# Substitutions in a minibinder against a Chloroflexota MoaD/ThiS family protein

The binder covered a patch of β-sheet and its neighbouring loops on the target, a MoaD/ThiS family protein from Chloroflexota. This surface offered nonpolar phenylalanine, isoleucine and proline side chains, arginines near the N-terminus, and exposed backbone along the C-terminal tail. All structures and binding outcomes described here were computed, and none was measured.

Target sequence: MAILRIPSALRRYADGQAKISVTGATVGELLTALEKTHPTLRSRICDEKGQVKHFINIFVNQDEIRTLAGLDSAIGEQDEVSIIPAMAGGS

Starting binder, 89 residues: SPEMRANMSREELRAYLRGFRRDVIAFARENPGFSEEDFQALLSIIDYFISEEDDPARVVRAANTIAEGFAAEGRTLLAELLRRMAAGL

Predicted complex (target, then binder):
Amino acid sequence: MAILRIPSALRRYADGQAKISVTGATVGELLTALEKTHPTLRSRICDEKGQVKHFINIFVNQDEIRTLAGLDSAIGEQDEVSIIPAMAGGS
Amino acid sequence: SPEMRANMSREELRAYLRGFRRDVIAFARENPGFSEEDFQALLSIIDYFISEEDDPARVVRAANTIAEGFAAEGRTLLAELLRRMAAGL
């Protein structure tokens, strides 16, 4: 299982938790698993087509997934996945 | 300095980031070419680092990676400001 680090701006959608354990061998699988347990949090990260919103950066450890394989980016057992929102206008 | 980065306390990191945040606000007031969307994006990223990161090296790496993305989108002033933040660490 990997650790998902949740920024303070999104913690209300994760029962106030700063970190949660989530399953998945890839970022896409992690987000699918997240929908099952924290669907509102997932909806803040992804659009209705299942793509990561353009103002969200997802890191596996220190690497942003768009420099890797996007949703197919691999996640190891001891990896940390971080959500970094770059706030778009109006929100 | 780069060498001080290894010994920078969480408190010192946050003080630097808050100072940079103030400088960005002043910059935006004086530079109408800096879009409201880009200004809000930069503040959001700085606020994330203030609240969520304890390690200056992680801040530098994340900031530079994010800046590369903005530069690739043609948001060059936003990218440059983020790189300047990282360079001060």
């Amino acid at each position: 299982m990997a650790i998902l680090r949740i920024p303070s701006a999104l913690r209300r959608y994760a029962d106030g938790q700063a970190k949660i354990s989530v399953t998945g061998a890839t970022v896409g699988e992690l987000l699918t698993a997240l929908e099952k347990t924290h669907p509102t949090l997932r909806s803040r990260i992804c659009d209705e087509k299942g793509q990561v919103k353009h103002f969200i950066n997802i890191f596996v450890n220190q690497d942003e997934i768009r420099t890797l394989a996007g949703l197919d980016s691999a996640i190891g057992e001891q990896d940390e996945v971080s959500i970094i929102p770059a706030m778009a206008g109006g929100s | 300095s780069p060498e001080m980065r290894a010994n920078m306390s969480r408190e010192e990191l946050r003080a630097y980031l808050r100072g940079f945040r103030r400088d960005v606000i002043a910059f935006a007031r004086e530079n109408p070419g800096f879009s409201e969307e880009d200004f809000q994006a930069l503040l959001s990223i700085i606020d994330y680092f203030i609240s969520e990161e304890d390690d200056p090296a992680r801040v530098v790496r994340a900031a530079n990676t994010i800046a590369e993305g903005f530069a690739a989108e043609g948001r060059t002033l936003l990218a440059e400001l983020l790189r300047r933040m990282a360079a001060g660490l």

The binder met the target mainly through its third and fourth helices. Helix 3 ran from the target's tail, around Ala86, to its N-terminal loop at Pro7 and Ser8, while helix 4 lay across target Asn57 and Phe59 on the sheet. Each mutant was made from, and compared with, the parent sequence, meaning the best design up to that point.

## 1. Ser44→Met

Binder Ser44, on helix 3, hydrogen-bonded to the backbone of target Pro85 and Met87 and rested against Ala86 and Met87. With methionine in its place, predicted binding was reduced, and the parent sequence was kept.

The mutant could not be placed reliably on the target, so its contacts were unknown. Methionine has no hydroxyl and is much longer than serine, which probably made it a poor fit so close to the target's backbone.

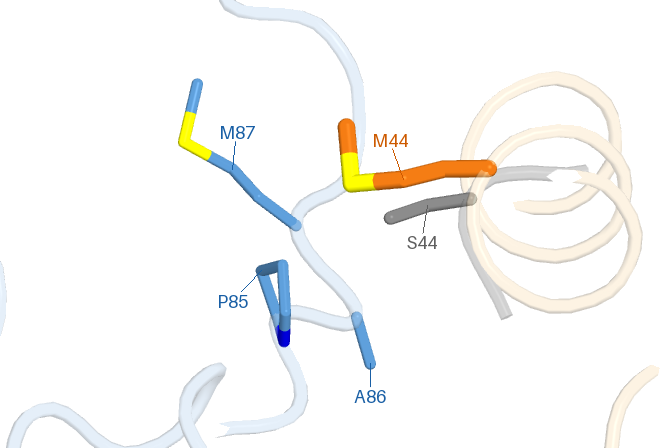
Binder Ser44→Met, with the old side chain in gray, the new one in orange, and target Pro85, Ala86 and Met87 in blue. Throughout, dashed lines are the polar contacts of just the one model drawn; the text goes by what most predictions agree on, which may be fewer bonds.

## 2. Ala41→Glu and Ser51→Asn

Both substitutions lay on helix 3, where Ala41 sat against target Ala86 and Ser51 only grazed target Ser8. By the model, this mutant was less likely to bind, and neither change was retained.

No dependable binding geometry emerged. A charged glutamate may have suited the small nonpolar contact at Ala86 poorly, but its effect could not be separated from that of the asparagine.

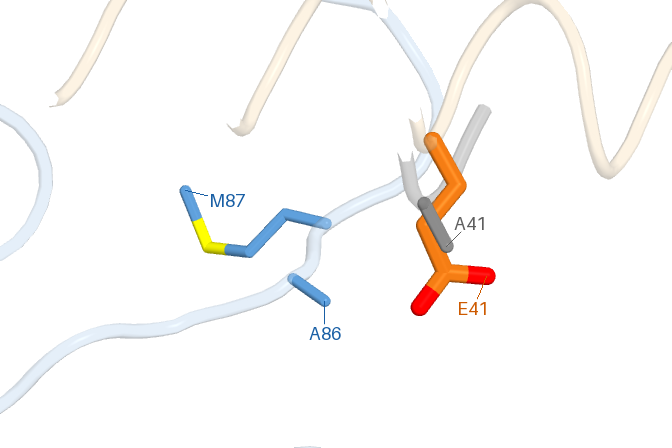
Binder Ala41→Glu beside target Ala86 and Met87.

## 3. Ser44→Glu

Glutamate replaced the binder serine that hydrogen-bonded to the target's tail at Pro85 and Met87. The substitution was expected to hurt, so Ser44 stayed.

The complex was too uncertain for its contacts to be read. A charged glutamate cannot donate a side-chain hydrogen bond to a backbone carbonyl, and it shares methionine's length. Since a charged and a nonpolar replacement both fared worse, size was a plausible common cause.

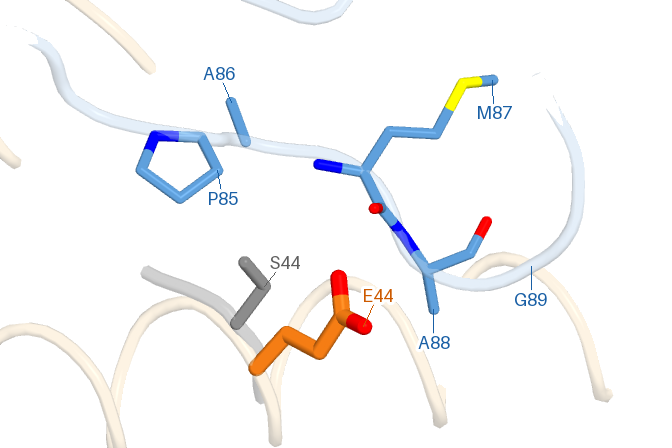
Binder Ser44→Glu with the target's tail from Pro85 to Gly89.

## 4. Tyr48→Val

In the middle of the binder's helix 3, Tyr48 lay against target Pro7 and Ile84. The valine mutant was predicted to bind more weakly and was set aside.

It had no well-defined position on the target. Pro7 and Ile84 come from opposite ends of the target chain, and a broad aromatic ring could cover both. Valine is hydrophobic, but probably offered too little reach and surface to do the same.

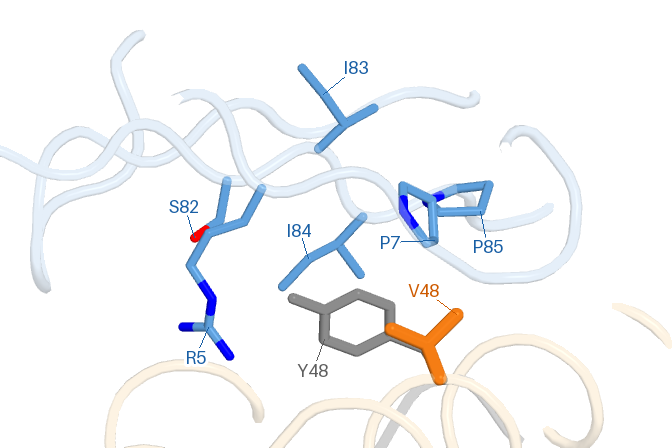
Binder Tyr48→Val near target Arg5, Pro7 and Ser82 to Pro85.

## 5. Tyr48→Ile and Glu52→Leu

This mutant changed the ring that touched target Pro7 and Ile84, together with binder Glu52 one helical turn away. Glu52 formed a salt bridge with target Arg11, hydrogen-bonded to the backbone of Ser8 and touched Pro7, while its own backbone bonded to target Arg5. The modelled interface deteriorated, leaving the parent sequence as it was.

The new side chains could not be located with confidence. Leucine cannot form a salt bridge and isoleucine lacks the ring, so either loss could have been responsible.

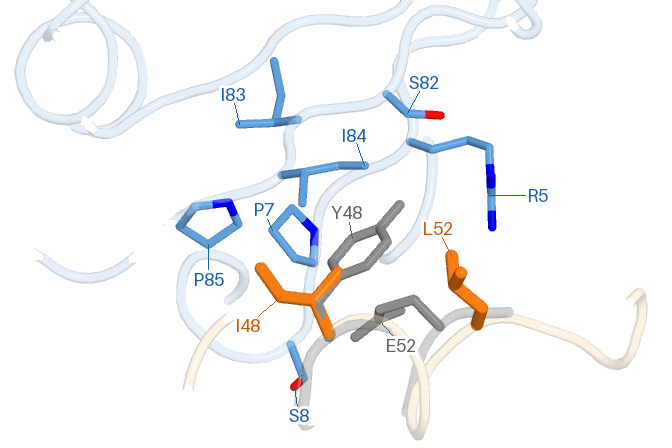
Binder Tyr48→Ile and Glu52→Leu, overlaid on the parent's pose, with target Arg5, Pro7, Ser8 and Ile84.

## 6. Ser51→Asp and Glu52→Asp

Neighbouring residues on helix 3 both became aspartate: Ser51, which brushed target Ser8, and Glu52, which engaged target Arg5, Pro7, Ser8 and Arg11. Predicted binding was greatly improved, and this mutant became the parent sequence.

Asp52 kept the glutamate's interactions, including the salt bridge to Arg11, and added close contact with target Ser8 and a hydrogen bond to its side chain. Asp51 still made only glancing contact there. Aspartate is one methylene shorter than glutamate, which may have seated the carboxylate more snugly against the loop. The contacts pointed to position 52, although neither substitution was tested alone.

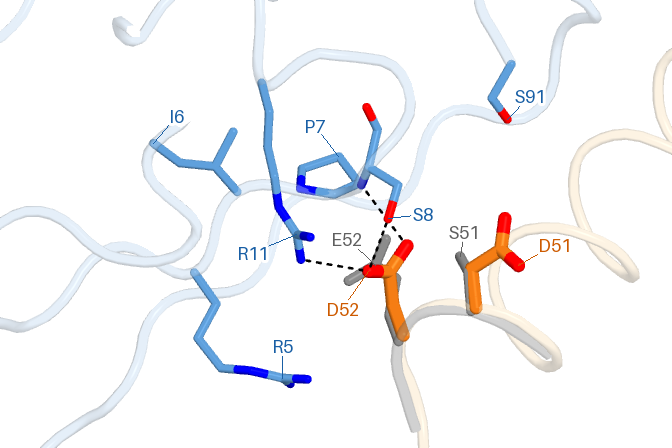
Binder Ser51→Asp and Glu52→Asp with target Arg5, Pro7, Ser8 and Arg11.

## 7. Tyr48→Leu

In the new parent sequence, binder Tyr48 still spanned target Pro7 and Ile84. Exchanging it for leucine made the design far less likely to bind, by the model, and tyrosine was retained.

The prediction gave no trustworthy arrangement of the two chains. Leucine is nonpolar and favours helices, so those properties alone seemed insufficient here. The size or flat shape of the ring was more likely what mattered.

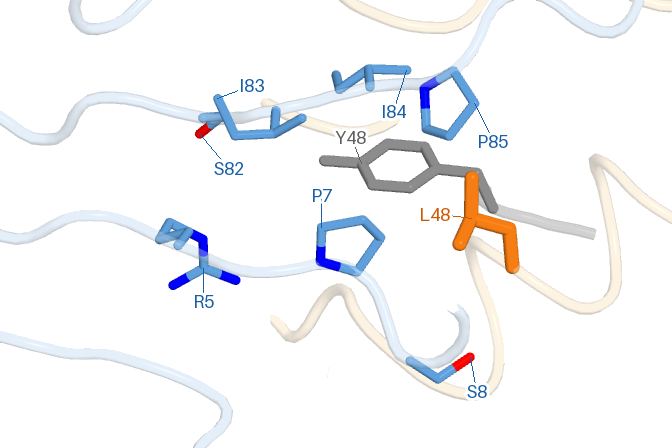
Binder Tyr48→Leu among target Arg5, Pro7, Ser8, Ile84 and Pro85.

## 8. Tyr48→Met and Arg61→Asn

Methionine replaced the tyrosine over target Pro7 and Ile84, and asparagine replaced Arg61 on helix 4, which leaned on target Gln62. Together they sharply reduced predicted binding, and both were dropped.

The binding mode was unresolved. Methionine is long but flexible, and may have been a poor stand-in for a rigid ring. That would agree with the other position 48 mutants, though a cost from Asn61 could not be excluded.

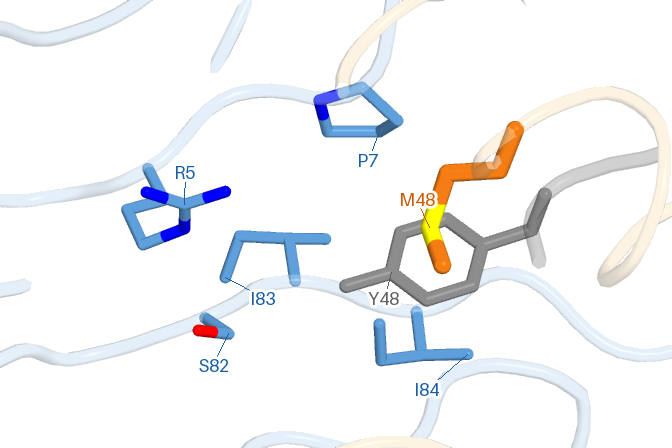
Binder Tyr48→Met with target Arg5, Pro7 and Ser82 to Ile84.

## 9. Tyr48→Arg and Asp52→Glu

Here arginine took the tyrosine's place by target Pro7 and Ile84, and binder Asp52, the partner of target Ser8 and Arg11, went back to glutamate. The mutant was predicted to bind much more weakly, so the parent sequence stood.

No reliable contacts could be assigned. Arginine would have put a positive charge on a nonpolar patch near target Arg5, and glutamate may have given up the closer fit to Ser8. Both could have contributed.

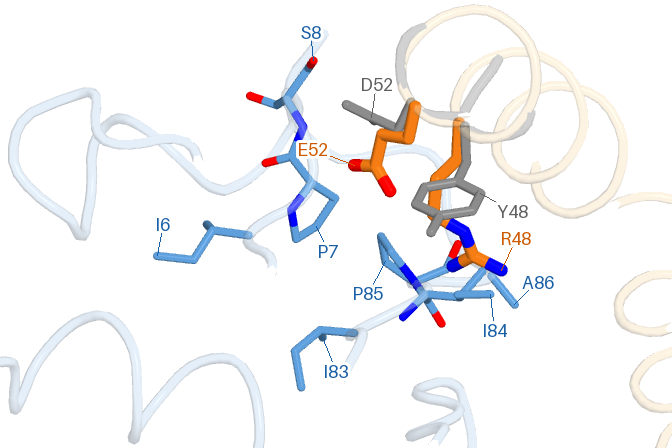
Binder Tyr48→Arg and Asp52→Glu, overlaid on the parent's pose, with target Pro7, Ser8, Ile84 and Pro85.

## 10. Tyr48→Ile

Isoleucine was now the only substitution, replacing the binder ring that covered target Pro7 and Ile84. The modelled interface deteriorated severely, and Tyr48 remained.

This mutant also lacked a convincing placement. Branching at the β-carbon makes isoleucine and valine less comfortable in helices, but that could not explain the leucine result. Loss of the broad aromatic surface was the simplest reading of all three.

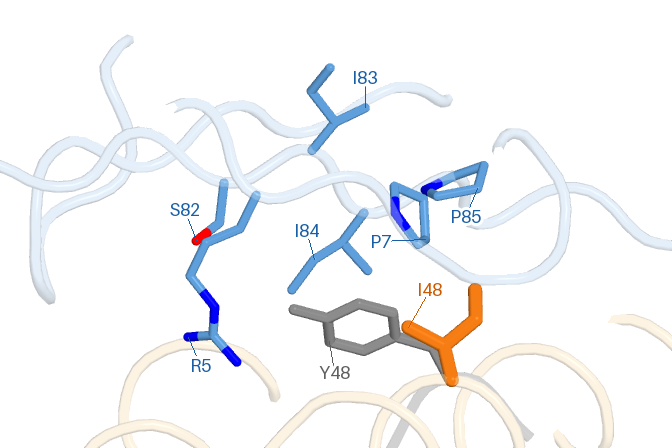
Binder Tyr48→Ile facing target Arg5, Pro7 and Ser82 to Pro85.

## 11. Asp52→Phe and Ala62→Gly

Binder Asp52 held the polar network around target Ser8 and Arg11, while Ala62 on helix 4 set its methyl group against target Phe59. This pair of substitutions was expected to hurt badly and was not carried forward.

The model did not settle on a bound structure. Phenylalanine would have put a bulky ring where a small carboxylate had made hydrogen bonds and a salt bridge. Glycine removed the methyl group and tends to destabilise helices, so the blame could not be assigned to either alone.

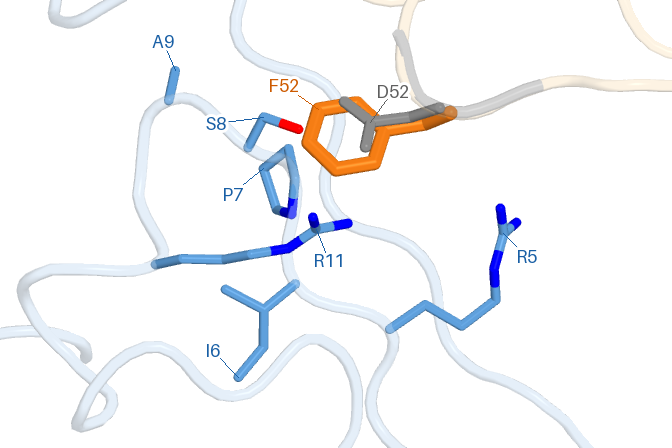
Binder Asp52→Phe, overlaid on the parent's pose, with target Arg5 to Ala9 and Arg11.

## 12. Phe70→Tyr

Phe70, on the binder's helix 4, had no consistent contact with the target. With tyrosine there, the design was predicted to bind more tightly, and it became the parent sequence.

Tyr70 lightly touched target Asn57 and Ala86. The substitution preserved the ring and added a hydroxyl, which plausibly suited the polar amide of Asn57. Such faint contacts explained the gain only in part.

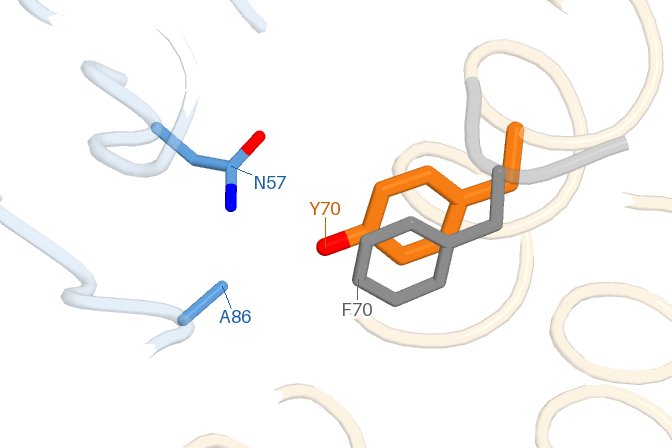
Binder Phe70→Tyr with target Asn57 and Ala86.

## 13. Ile66→Leu

One turn back along helix 4, Ile66 was in contact with target Asn57, Phe59 and Ile84. The modelled interface improved with leucine, which joined Asp51, Asp52 and Tyr70 in the parent sequence.

Leu66 stayed against Asn57 and Phe59 but no longer touched Ile84, and binder Tyr70 gained a hydrogen bond to target Asn57. Moving the side-chain branch away from the backbone may have let the helix settle so that the hydroxyl could reach its partner. A substitution could thus lose a contact of its own and still benefit the interface as a whole.

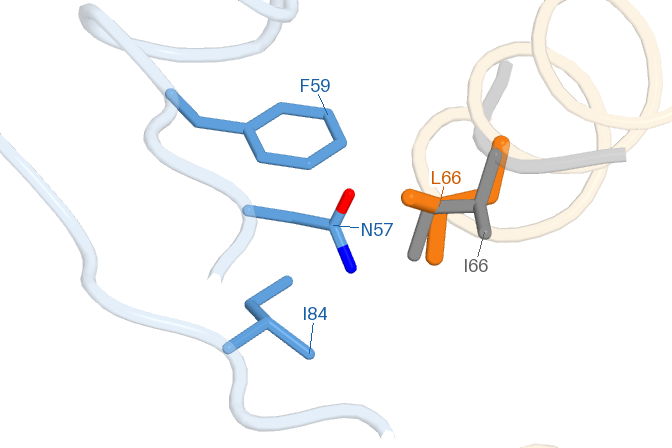
Binder Ile66→Leu with target Asn57, Phe59 and Ile84.

## 14. Glu53→Gly and Arg58→Tyr

Both binder residues lay near target Arg5. Glu53, in the loop after helix 3, formed a salt bridge with it, whereas Arg58 on helix 4 brought a like charge close by. Predicted binding was reduced in the double mutant, which was not kept.

Gly53 made no lasting target contact, and Tyr58 only skimmed target Arg5 and Ile84. Any relief from charge repulsion was apparently outweighed, perhaps by the lost salt bridge or a more flexible loop. The effect of replacing Arg58 alone remained unknown.

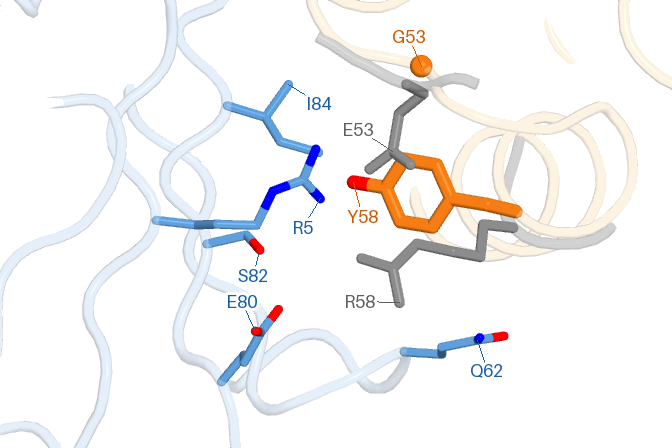
Binder Glu53→Gly and Arg58→Tyr with target Arg5, Gln62, Glu80, Ser82 and Ile84.

## 15. Ala41→Arg

Arginine replaced the small helix 3 residue that rested on target Ala86. By the model, the mutant was less likely to bind, so alanine stayed.

Arg41 hydrogen-bonded to target His54 and the backbone of Ala86, and lay along Ala86 and Ala88. Elsewhere, however, the bond between binder Tyr70 and target Asn57 disappeared. The larger side chain may have nudged the binder out of position, and exposed hydrogen bonds from a flexible arginine often repay little of their cost.

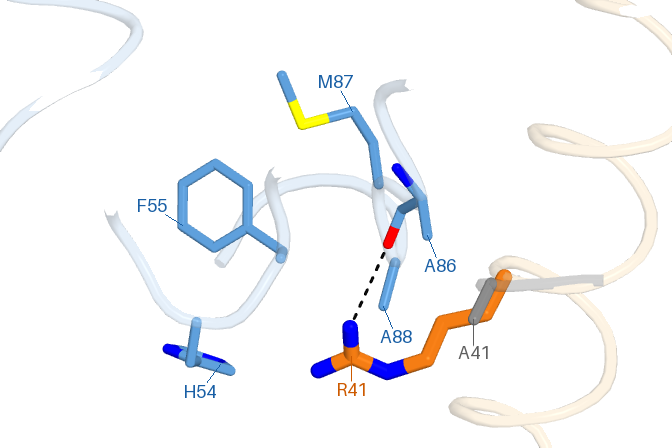
Binder Ala41→Arg with target His54, Phe55 and Ala86 to Ala88.

## 16. Ser44→Val and Arg61→His

Binder Ser44 bonded to the backbone of target Pro85 and Met87, and binder Arg61 touched target Gln62. With valine and histidine in these positions, predicted binding was essentially unchanged, and the parent sequence was retained.

Val44 lost the hydrogen bonds but nestled against the target's tail from Pro85 to Ala88. His61 kept the Gln62 contact and added a hydrogen bond to its backbone, while binder Thr65 lost touch with target Glu64. Compact valine seemed to fit where methionine and glutamate had not, although a gain from histidine could have masked a loss at position 44.

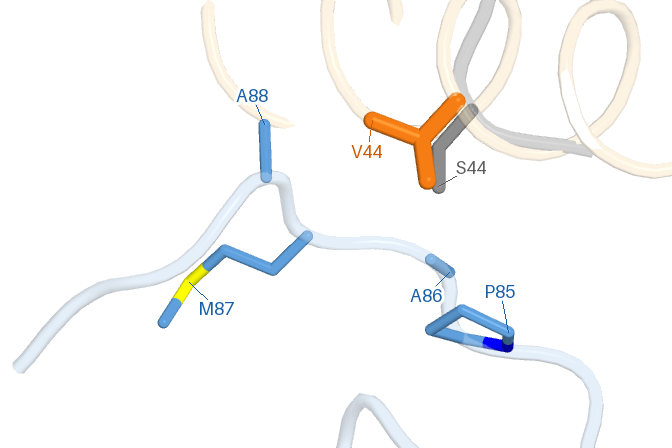
Binder Ser44→Val alongside target Pro85 to Ala88.

## 17. Glu37→His and Ala41→Leu

Early in helix 3, Glu37 made marginal contact with target His54, and Ala41 sat on target Ala86. The modelled interface deteriorated greatly with these substitutions, and neither was adopted.

His37 had no persistent target contact, while Leu41 still touched Ala86. Other binder residues lost interactions: Ser44 its hydrogen bond to target Pro85, Ile45 its contact with target Ala86, and Tyr70 its hydrogen bond to target Asn57. As with arginine, bulk at position 41 may have disturbed the fit against the tail, though His37 could have shared the responsibility.

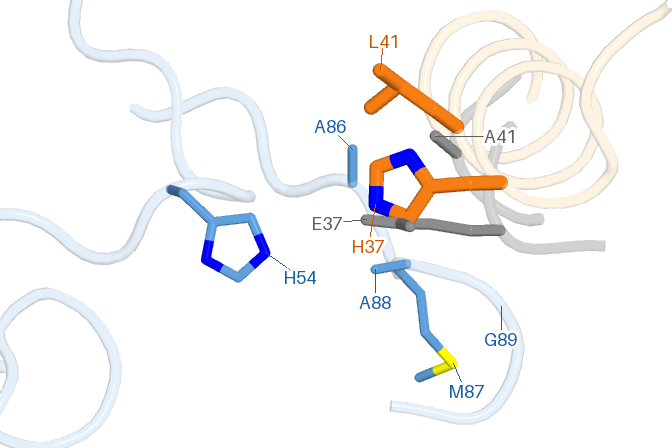
Binder Glu37→His and Ala41→Leu with target His54 and Ala86 to Gly89.

## The best design and what the target favoured

The best design was mutant 13, which carried Ser51→Asp, Glu52→Asp, Ile66→Leu and Phe70→Tyr. Its predicted binding was greatly improved over that of the starting binder, and its interface was modelled with confidence.

Final binder: SPEMRANMSREELRAYLRGFRRDVIAFARENPGFSEEDFQALLSIIDYFIDDEDDPARVVRAANTLAEGYAAEGRTLLAELLRRMAAGL

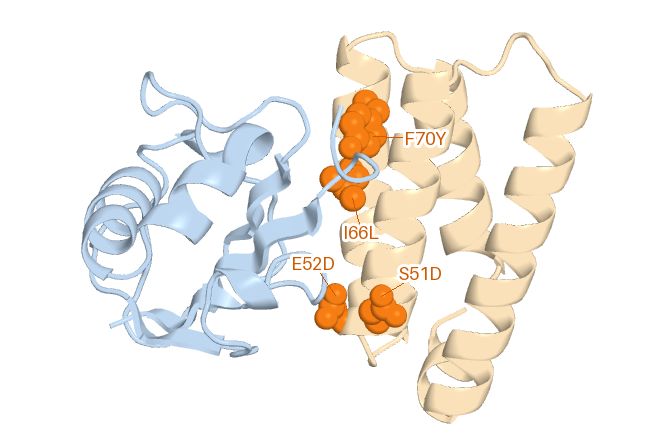
The final complex, with the target in pale blue, the binder in pale orange, and side chains that differ from the start as orange spheres.

On helix 3, the predictions favoured tyrosine at binder position 48, spanning target Pro7 and Ile84, and a short carboxylate at 52, facing target Ser8 and Arg11. Aspartate at 52 came together with aspartate at 51, and no other aromatic residue was tried at 48. Along the target's tail they favoured small side chains: alanine at 41 and serine at 44, with valine a possible alternative to the serine, and with binder Ile45 resting on target Ala86 beside them.

On helix 4, the predictions favoured leucine at 66 against target Asn57 and Phe59, and tyrosine at 70 within hydrogen-bonding reach of Asn57. Binder Ala62 and Thr65 completed the cover over Phe59, and the loop residue Glu53 paired with target Arg5.

The changes to avoid, by the model, were aliphatic replacements for Tyr48, long side chains at 41 or 44, and probably removal of the acids at 52 and 53. New contacts at one position were a poor guide on their own, because the predicted outcome also tracked what happened across the rest of the interface.